The most distinctive residue of this site was a helical lysine that both chains of the starting antibody Fv reached, the heavy chain (HC) with a salt bridge and the light chain (LC) with side-chain and backbone contacts. The target was an archaeal 4-vinyl reductase (4VR) domain-containing protein, possibly just one domain of it. All structures and binding effects here, however plausible, were computed rather than measured.

Target sequence: MSLTLSEERSCLYASGDILGKEMAKKLNKVKNVEDFLSEILSKGKDLLSFEYEMTGENEAYIVIKKSIFWEIVDKTSIYKIKKAGCTSERLFLETALRDFFPRAMVLKSGCRAEGDDRCRLKLYLEKID

Starting Fv: VH: QVQLQQSGAELVRAGSSVKMSCKASGYTFTSDEINWVKQRPGQGLEWIGYIFQLSDSISYNEKFKGKTTLTVDRSSSTAYMQLRSLTSEDAAVYFCARKSINHKKYVFDKFISWGQGTTLTVSS VL: DIQMTQTTSSLSASLGDRVTISCRASQDVYYELNWYQQKPDGTVKLLIYYARFLASGVPSRFSGSGSGTDYSLTISNLEHEDIATYFCQQDLSELGTFGGGTKLEIK

Predicted structure:
Amino acid sequence: MSLTLSEERSCLYASGDILGKEMAKKLNKVKNVEDFLSEILSKGKDLLSFEYEMTGENEAYIVIKKSIFWEIVDKTSIYKIKKAGCTSERLFLETALRDFFPRAMVLKSGCRAEGDDRCRLKLYLEKID
Amino acid sequence: QVQLQQSGAELVRAGSSVKMSCKASGYTFTSDEINWVKQRPGQGLEWIGYIFQLSDSISYNEKFKGKTTLTVDRSSSTAYMQLRSLTSEDAAVYFCARKSINHKKYVFDKFISWGQGTTLTVSS
Amino acid sequence: DIQMTQTTSSLSASLGDRVTISCRASQDVYYELNWYQQKPDGTVKLLIYYARFLASGVPSRFSGSGSGTDYSLTISNLEHEDIATYFCQQDLSELGTFGGGTKLEIK
Repeated sequence: MSLTLSEERSCLYASGDILGKEMAKKLNKVKNVEDFLSEILSKGKDLLSFEYEMTGENEAYIVIKKSIFWEIVDKTSIYKIKKAGCTSERLFLETALRDFFPRAMVLKSGCRAEGDDRCRLKLYLEKID
Repeated sequence: QVQLQQSGAELVRAGSSVKMSCKASGYTFTSDEINWVKQRPGQGLEWIGYIFQLSDSISYNEKFKGKTTLTVDRSSSTAYMQLRSLTSEDAAVYFCARKSINHKKYVFDKFISWGQGTTLTVSS
Repeated sequence: DIQMTQTTSSLSASLGDRVTISCRASQDVYYELNWYQQKPDGTVKLLIYYARFLASGVPSRFSGSGSGTDYSLTISNLEHEDIATYFCQQDLSELGTFGGGTKLEIK
């Protein structure tokens, strides 16, 4: 049974969320955002690798270097589900980070599907009013 | 800063075609999606499709595939939408909307600009 | 395709009131949801992106909330300039679909 483009897109979004939850179970000693990023780079490098710069105590700017989500997009579809690649990366990181910090936000700053040369993300902890 | 100027109102006979334009100023088209949106009188917004100039990335709402052709002229920074085989159901205001895709370090705002709309009237 | 539903097609409220406009998606849109304002003259502008962030130049009396399939736009301290129709849009998929709109009238 083959999947439609809509089903492939939905599967890719769900895989980001599911993989994020599973990744969080494997992480230890996460006290802040930088610990989290270090743990992902160590234990999750087969799924996602990136460079990052801390821009505040719990705020980081990320440039994606390698992504299983984009490997899937590049192999299985032309550009018709490319936005799912960027969204899945965001969901993977946000879902994993929220396991430690429920206020976590991950935003897209740049995306390969939208004409950027790389996916670029911002991670931060949303302030409580 | 970015201005989208759409072509003027059209009155066109049923069965014929129309081509309307959306001209951008203040940047080049190379990095942006130009989206097209239909609004029938007193009704909501309906996405038609987008065109992304850097690649052959054109995506249509399935409802509009046989009705619509999207094109871009890079040299004039102008996007075009052609509607064919016009009927009264095509009478509407048509908007173009630019979705910014500029990557800048530490800039996370989303920027979406709309043109003023082109009113299409179809006569029998 | 992702269906966006705004069940309230029109609202009437008084100056200074607080109103909430609802939007429901047919599936989780993971905060990839925008709100737009269309003035009576037909002009459209972005109000809220990522379900909660104000677009540049938008007054702080506008706010967005929600998660999963259920999202809301709240307008506090209504002013005459807020007479408009408000649309939600999911921005998750290639086909960015819109809600049907909610027309706000002020008495």

Numbering is sequential along each chain. Binder residues carry HC or LC, and unlabelled ones, such as that lysine, Lys83, belong to the target. The parent sequence means the best design so far.

## Mutant 1

The HC S31Y+K105R and LC Y30F+L92W variant was predicted to bind far less tightly than the parent sequence. It could not be placed reliably on the target. In the parent, HC Ser31 grazed Glu114, HC Lys105 paired with Glu53, LC Tyr30 lay against Leu91, and LC Leu92 rested on Tyr13 and Thr87. Tryptophan may have crowded that helical surface, but no mutation could be singled out.

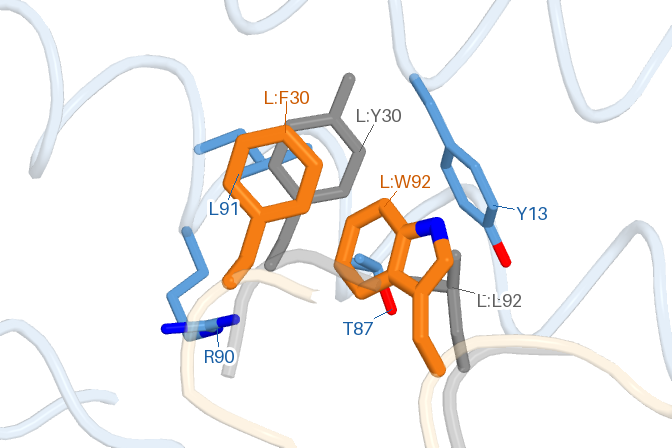
LC L92W and Y30F near Tyr13, Thr87, Arg90 and Leu91, with old side chains gray, new ones orange and target residues blue. Only one of the repeated predictions is pictured each time, with dashes for its possible hydrogen bonds; the text goes by what most predictions agree on, which may be fewer bonds.

## Mutant 2

As for LC Y30A+R52K+L92E, predicted binding ended up far worse, with no dependable complex to inspect. Alanine removed the ring that covered Leu91, and glutamate put a charge where leucine had met Tyr13, so lost nonpolar contact was a plausible cause. The lysine at least kept the charge with which LC Arg52 had engaged Glu126.

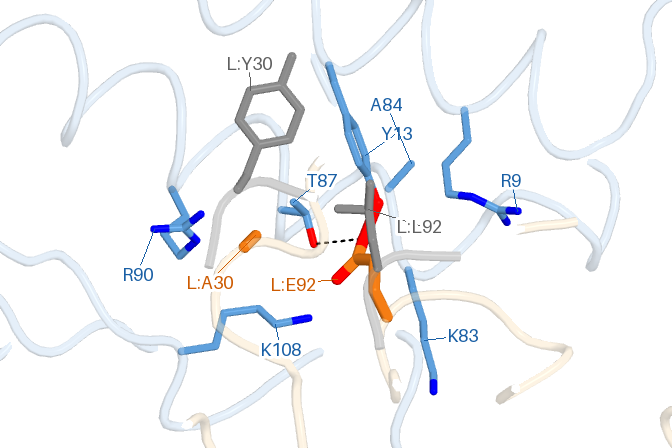
LC L92E and Y30A near Tyr13, Thr87 and Arg90.

## Mutant 3

With HC E33K+I58A and LC F53G+E94L, binding dropped in the model, and the Fv shifted position. HC Glu33 had formed a salt bridge with Lys83, whereas the new lysine lay against Glu114. LC Leu94 lost the glutamate's hold on Lys80 and Lys83, LC Gly53 gave up Leu107, and HC Ala58 lost a faint touch on Tyr79. LC Asp91 picked up Lys83, but stripping acids from beside a lysine-rich helix probably cost more.

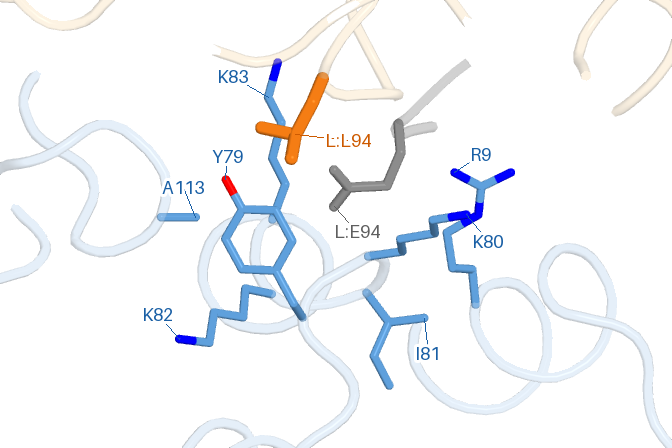
LC E94L near Tyr79, Lys80 and Lys83.

## Mutant 4

The HC H103Q+F108Y and LC E32Y+L92V variant was expected to bind much more weakly than the parent, and its placement was unreliable. It removed the LC Glu32 acid that bridged Arg90 and Lys108, and added a hydroxyl to the HC Phe108 ring lying against Tyr61, Ser109 and Lys122. It also altered the residues facing Asp116 and Tyr13. Any of these could have contributed.

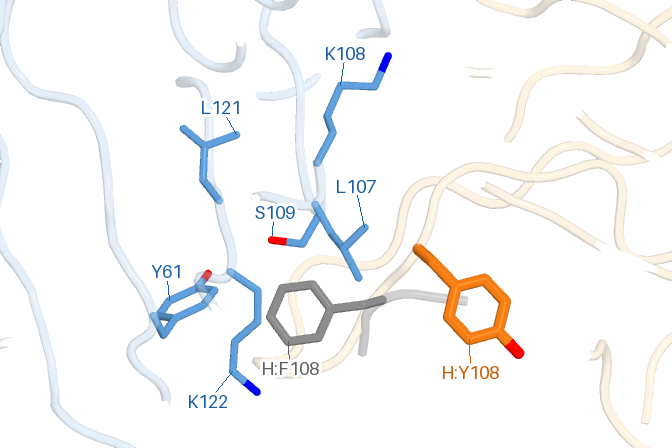
HC F108Y near Tyr61, Ser109 and Lys122.

## Mutant 5

As for HC K104D, the binder ended up with better predicted binding. The lysine in CDR-H3 had only brushed Ser109, and the aspartate made no lasting contact. Its neighbours gained, though: HC His103 hydrogen-bonded to the Ser109 backbone, and the HC Lys105 backbone to Lys122. Reversing the charge may have helped this lysine-rich loop settle against strands that carry lysines of their own. This became the parent sequence.

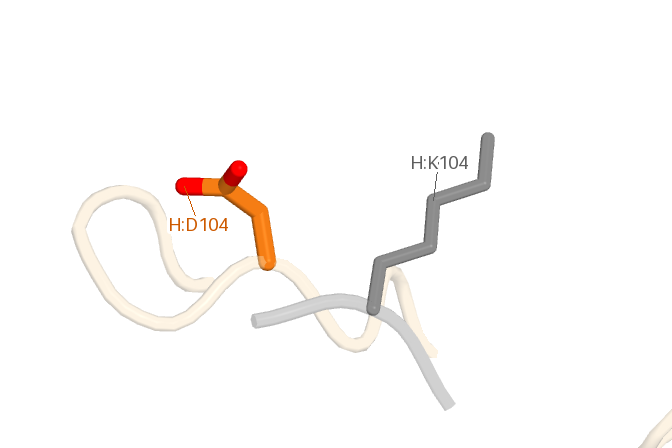
HC K104D, with no target residue close enough to be drawn.

## Mutant 6

With HC Y50W and LC Y30H+S93F, modelled binding held steady, so the parent stayed. HC Trp50 leaned on Lys83 as the tyrosine had. LC His30 kept the Leu91 contact and the backbone bond to Arg90 while adding a hydrogen bond to target Glu94, and LC Phe93 found no partner. The LC Glu32 bridge to Lys108 and the LC Leu92 backbone bond to Tyr13 disappeared, so gains and losses may have cancelled.

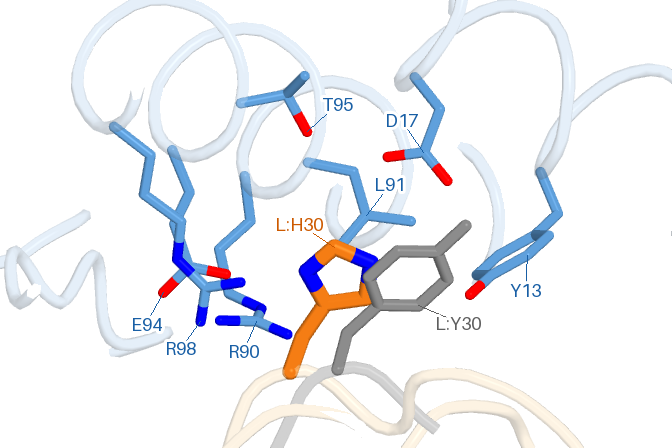
LC Y30H near Arg90, Leu91 and target Glu94.

## Mutant 7

The HC S55E+H103K and LC Y31D+E94D variant was predicted to bind more tightly than the parent. HC Lys103 traded a hydrogen bond to the Ser109 backbone for a salt bridge with Asp116. LC Asp31 replaced the tyrosine's hydrogen bond and packing at Arg98 with another salt bridge, despite sitting near the like-charged target Glu94. The shorter LC Asp94 still touched Lys83, while HC Glu55 made no stable contact. Better charge matching was a likely explanation, and all four mutations were carried forward.

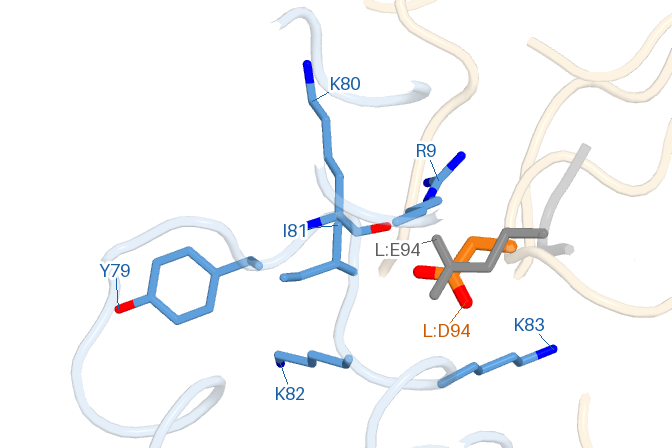
LC E94D near Lys80 and Lys83.

## Mutant 8

As for HC Y106E+F108L and LC Y30D, computed binding came out far worse, without a trustworthy binding mode. Every mutation removed an aromatic ring: HC Tyr106 from Thr55, HC Phe108 from Leu107 and Lys122, and LC Tyr30 from Tyr13 and Leu91. The new glutamate would also have faced Glu53, where repulsion could have added to the lost packing.

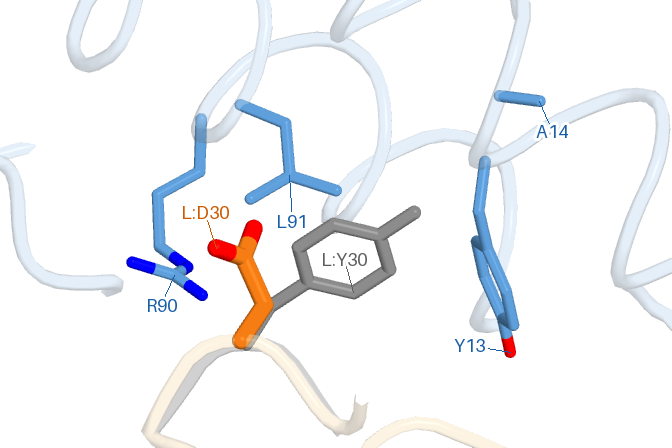
LC Y30D laid onto the parent's pose, near Tyr13, Arg90 and Leu91.

## Mutant 9

With HC S57A and LC F53L+G96Y, binding rose in the model. LC Leu53 kept Met105 and touched Lys127, but covered less of the target than the phenylalanine had. LC Tyr96 just reached Lys83, which glycine had not, and HC Ala57 had no regular partner. The clearer gains lay elsewhere, as LC Tyr50 hydrogen-bonded to Arg90 and target Glu94, and LC Tyr30 met Asp17. The light chain may have seated better, and this set was kept.

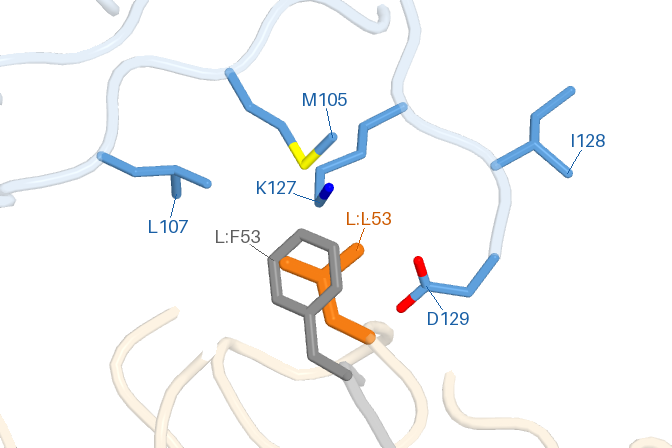
LC F53L near Met105, Leu107 and Lys127.

## Mutant 10

The HC F52Y+L54K and LC L95P variant was expected to bind more tightly, and it became the parent sequence. HC Phe52 had simply rested on Glu114. The tyrosine also hydrogen-bonded to that residue's backbone and contacted Tyr79, while HC Lys54 reached Gly115, which the leucine had not. HC Glu33, HC Tyr50 and HC Glu55 gathered around Tyr79 too. LC Pro95 gave up only a glancing contact with Arg9. The closer fit of CDR-H2 probably helped, although no mutation was tested alone.

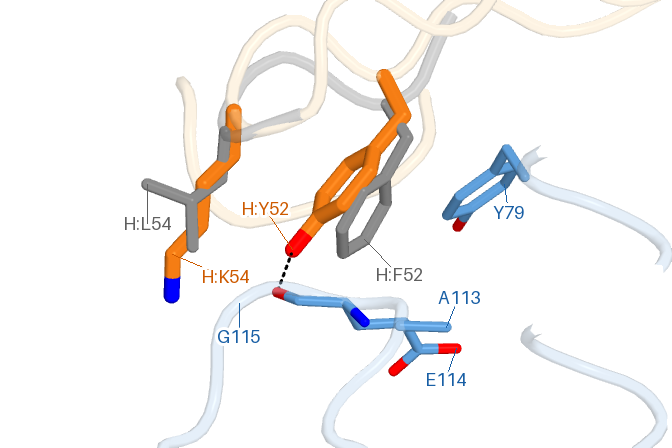
HC F52Y and L54K near Tyr79, Glu114 and Gly115.

## Mutant 11

As for HC I101Q, predicted binding ended up about as before, and the mutation was not kept. The isoleucine had only skimmed Lys108 and Ser109, whereas glutamine hydrogen-bonded to their backbones. Those bonds perhaps just repaid the cost of taking a polar group out of water.

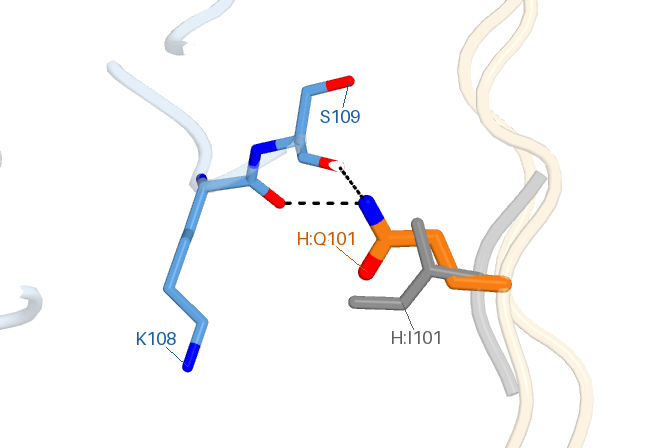
HC I101Q beside Lys108 and Ser109.

## Mutant 12

With HC Y106F, modelled binding was essentially unchanged, and the tyrosine was retained. Phenylalanine lost the hydrogen bond to Glu53 but stayed against Thr55. This suggested that the hydroxyl added little, and that any contribution came mainly from the ring.

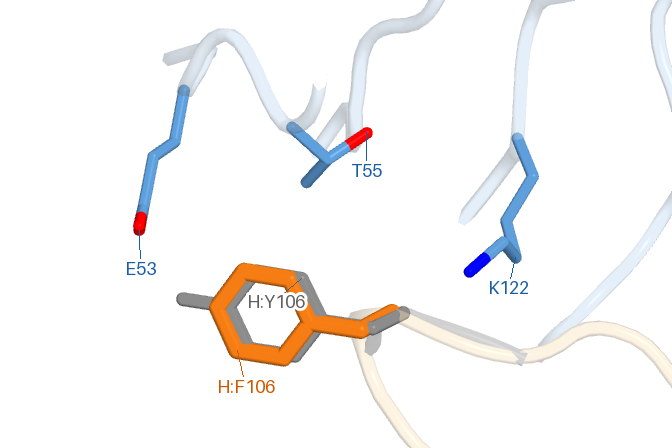
HC Y106F near Glu53, Thr55 and Lys122.

## Mutant 13

The LC R52F variant was predicted to bind less tightly than the parent. The arginine had lain on Met105, close to the like-charged Arg98. Phenylalanine removed that apparent repulsion, kept Met105 and added Lys127, so local contacts did not explain the loss. Across the interface, however, HC Glu33 and HC Glu55 let go of Tyr79, and HC Tyr52 lost its bond to the Glu114 backbone, hinting at a less favorable overall fit.

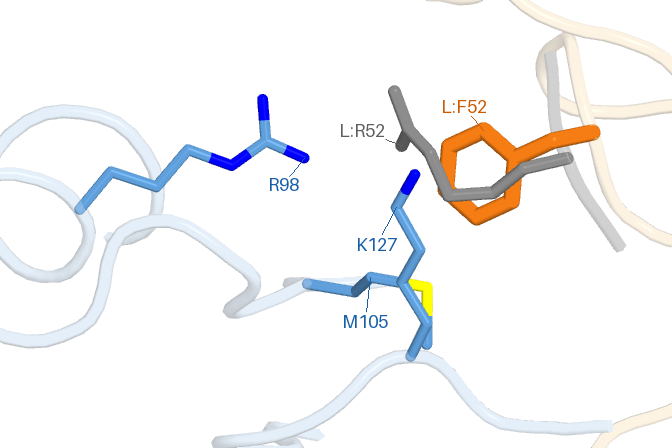
LC R52F near Arg98, Met105 and Lys127.

## Mutant 14

As for LC D94E, the binder came out worse in the prediction. In the current parent, the aspartate formed salt bridges with both Arg9 and Lys80. Glutamate held Arg9 but lost Lys80, and HC Glu33, HC Tyr50 and HC Tyr52 came away from Tyr79. With charge unchanged, the extra methylene apparently spoiled the geometry.

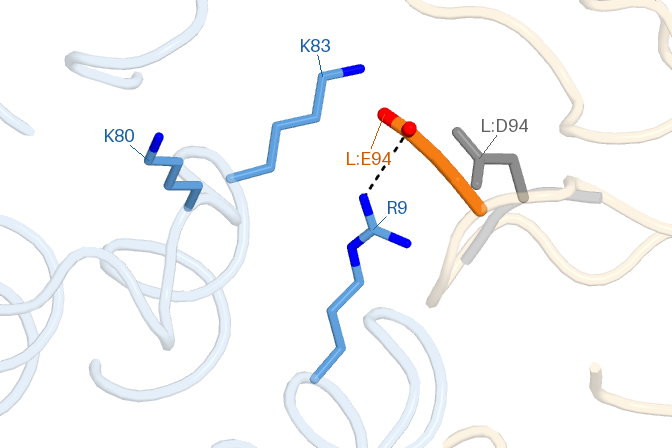
LC D94E near Arg9, Lys80 and Lys83.

## Mutant 15

With HC Y52F+F108M and LC R52F, computed binding dropped. HC Phe52 lost Tyr79 and the bond to the Glu114 backbone. HC Met108 kept Leu107 and reached Ile128, but left Ser109, Lys122 and Tyr124, which the flat ring had covered. LC Phe52 again met Met105 and Lys127. Since that mutation had been unfavorable alone, the cost of the other two remained uncertain.

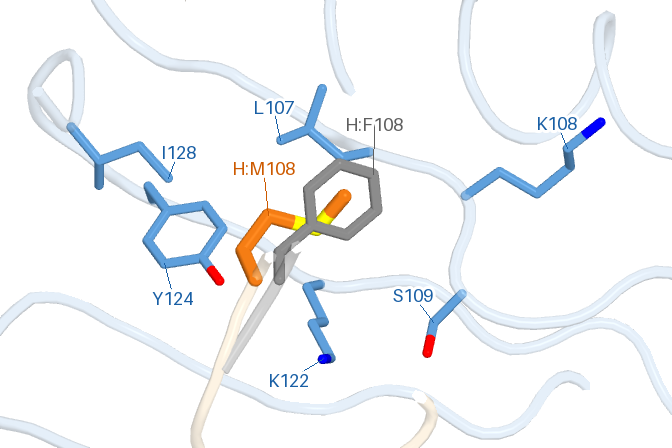
HC F108M near Leu107, Ser109, Lys122, Tyr124 and Ile128.

## Mutant 16

The HC Y106R and LC Y30H+D31Y variant was expected to bind more weakly than the parent. HC Arg106 did not pair with Glu53 despite its charge, and it left Thr55 and only grazed Lys122. LC Tyr31 exchanged the Arg98 salt bridge for contact with target Glu94. LC His30 hydrogen-bonded to Asp17 but lost Tyr13. Histidine had been tolerated there earlier, which made the other two mutations likelier causes.

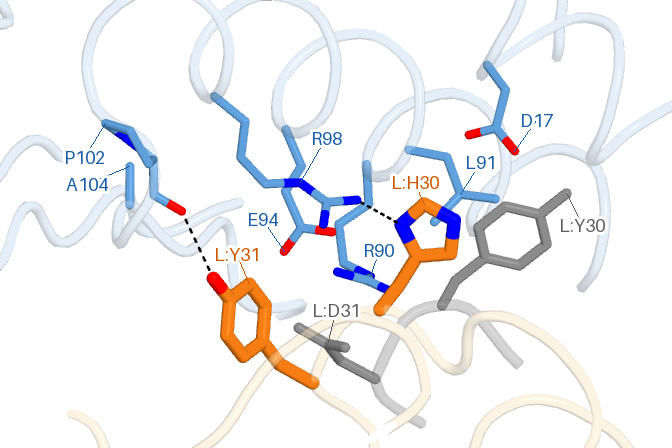
LC Y30H and D31Y near Asp17, Leu91, target Glu94 and Arg98.

## Mutant 17

As for HC E55A+K105P and LC D94E, predicted binding ended up worse. HC Ala55 lost the glutamate's contacts with Tyr79 and Ala113. HC Pro105 still touched Tyr61, but with neither a charge nor a backbone NH, it lost the Glu53 salt bridge and the bond to Lys122. LC Glu94, already unfavorable alone, kept only a backbone bond to Arg9, so the blame could not be divided.

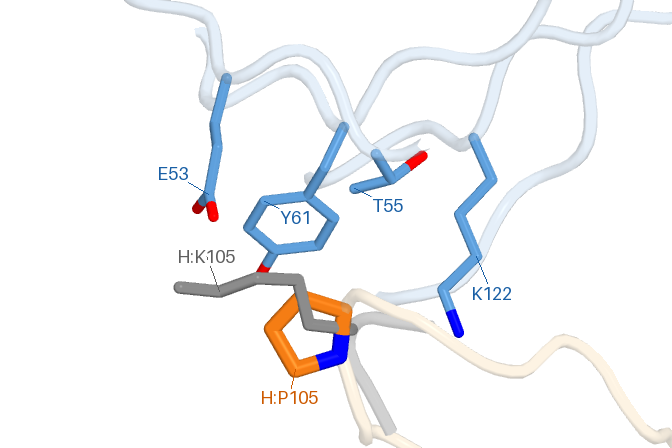
HC K105P near Glu53, Tyr61 and Lys122.

## What the predictions favored

The best design was mutant 10, carrying HC F52Y+L54K+S55E+S57A+H103K+K104D and LC Y31D+F53L+E94D+L95P+G96Y. It was predicted to bind far better than the starting Fv, with a confidently modelled interface.

Final Fv: VH: QVQLQQSGAELVRAGSSVKMSCKASGYTFTSDEINWVKQRPGQGLEWIGYIYQKEDAISYNEKFKGKTTLTVDRSSSTAYMQLRSLTSEDAAVYFCARKSINKDKYVFDKFISWGQGTTLTVSS VL: DIQMTQTTSSLSASLGDRVTISCRASQDVYDELNWYQQKPDGTVKLLIYYARLLASGVPSRFSGSGSGTDYSLTISNLEHEDIATYFCQQDLSDPYTFGGGTKLEIK

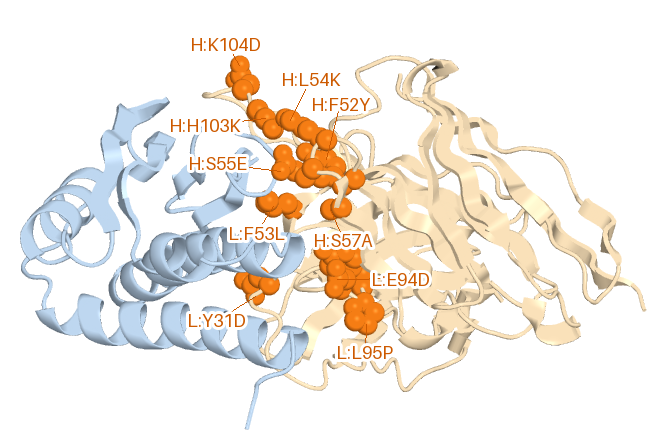
The final complex, with the target pale blue, the binder pale orange and side chains that differ from the start as orange spheres.

Against the helices, the predictions favored well-placed acids: HC Glu33 for Lys83, LC Glu32 for Arg90, LC Asp31 for Arg98 and LC Asp94 for Arg9 and Lys80. Single mutations supported aspartate over glutamate at LC 94 and over lysine at HC 104. The acidic spots took lysines, HC Lys103 at Asp116 and HC Lys105 at Glu53, while the CDR-H3 backbone hydrogen-bonded to Lys122.

Between the charges, the favored design used rings and nonpolar side chains. HC Tyr50 and HC Tyr52 met Tyr79, HC Phe108 covered the strands around Leu107 and Tyr124, and either tyrosine or phenylalanine served at HC 106. LC Tyr30 and LC Leu92 lay against Tyr13, while LC Tyr50 and LC Leu53 covered Met105 and Leu107.

The clearest things to avoid were lengthening LC Asp94 and replacing LC Arg52 with phenylalanine. On weaker evidence from combined mutations, the predictions also favored leaving LC Leu92 and HC Phe108 alone, keeping rings at LC 30 and HC 106, and preserving the acids that faced Lys83 and Arg90.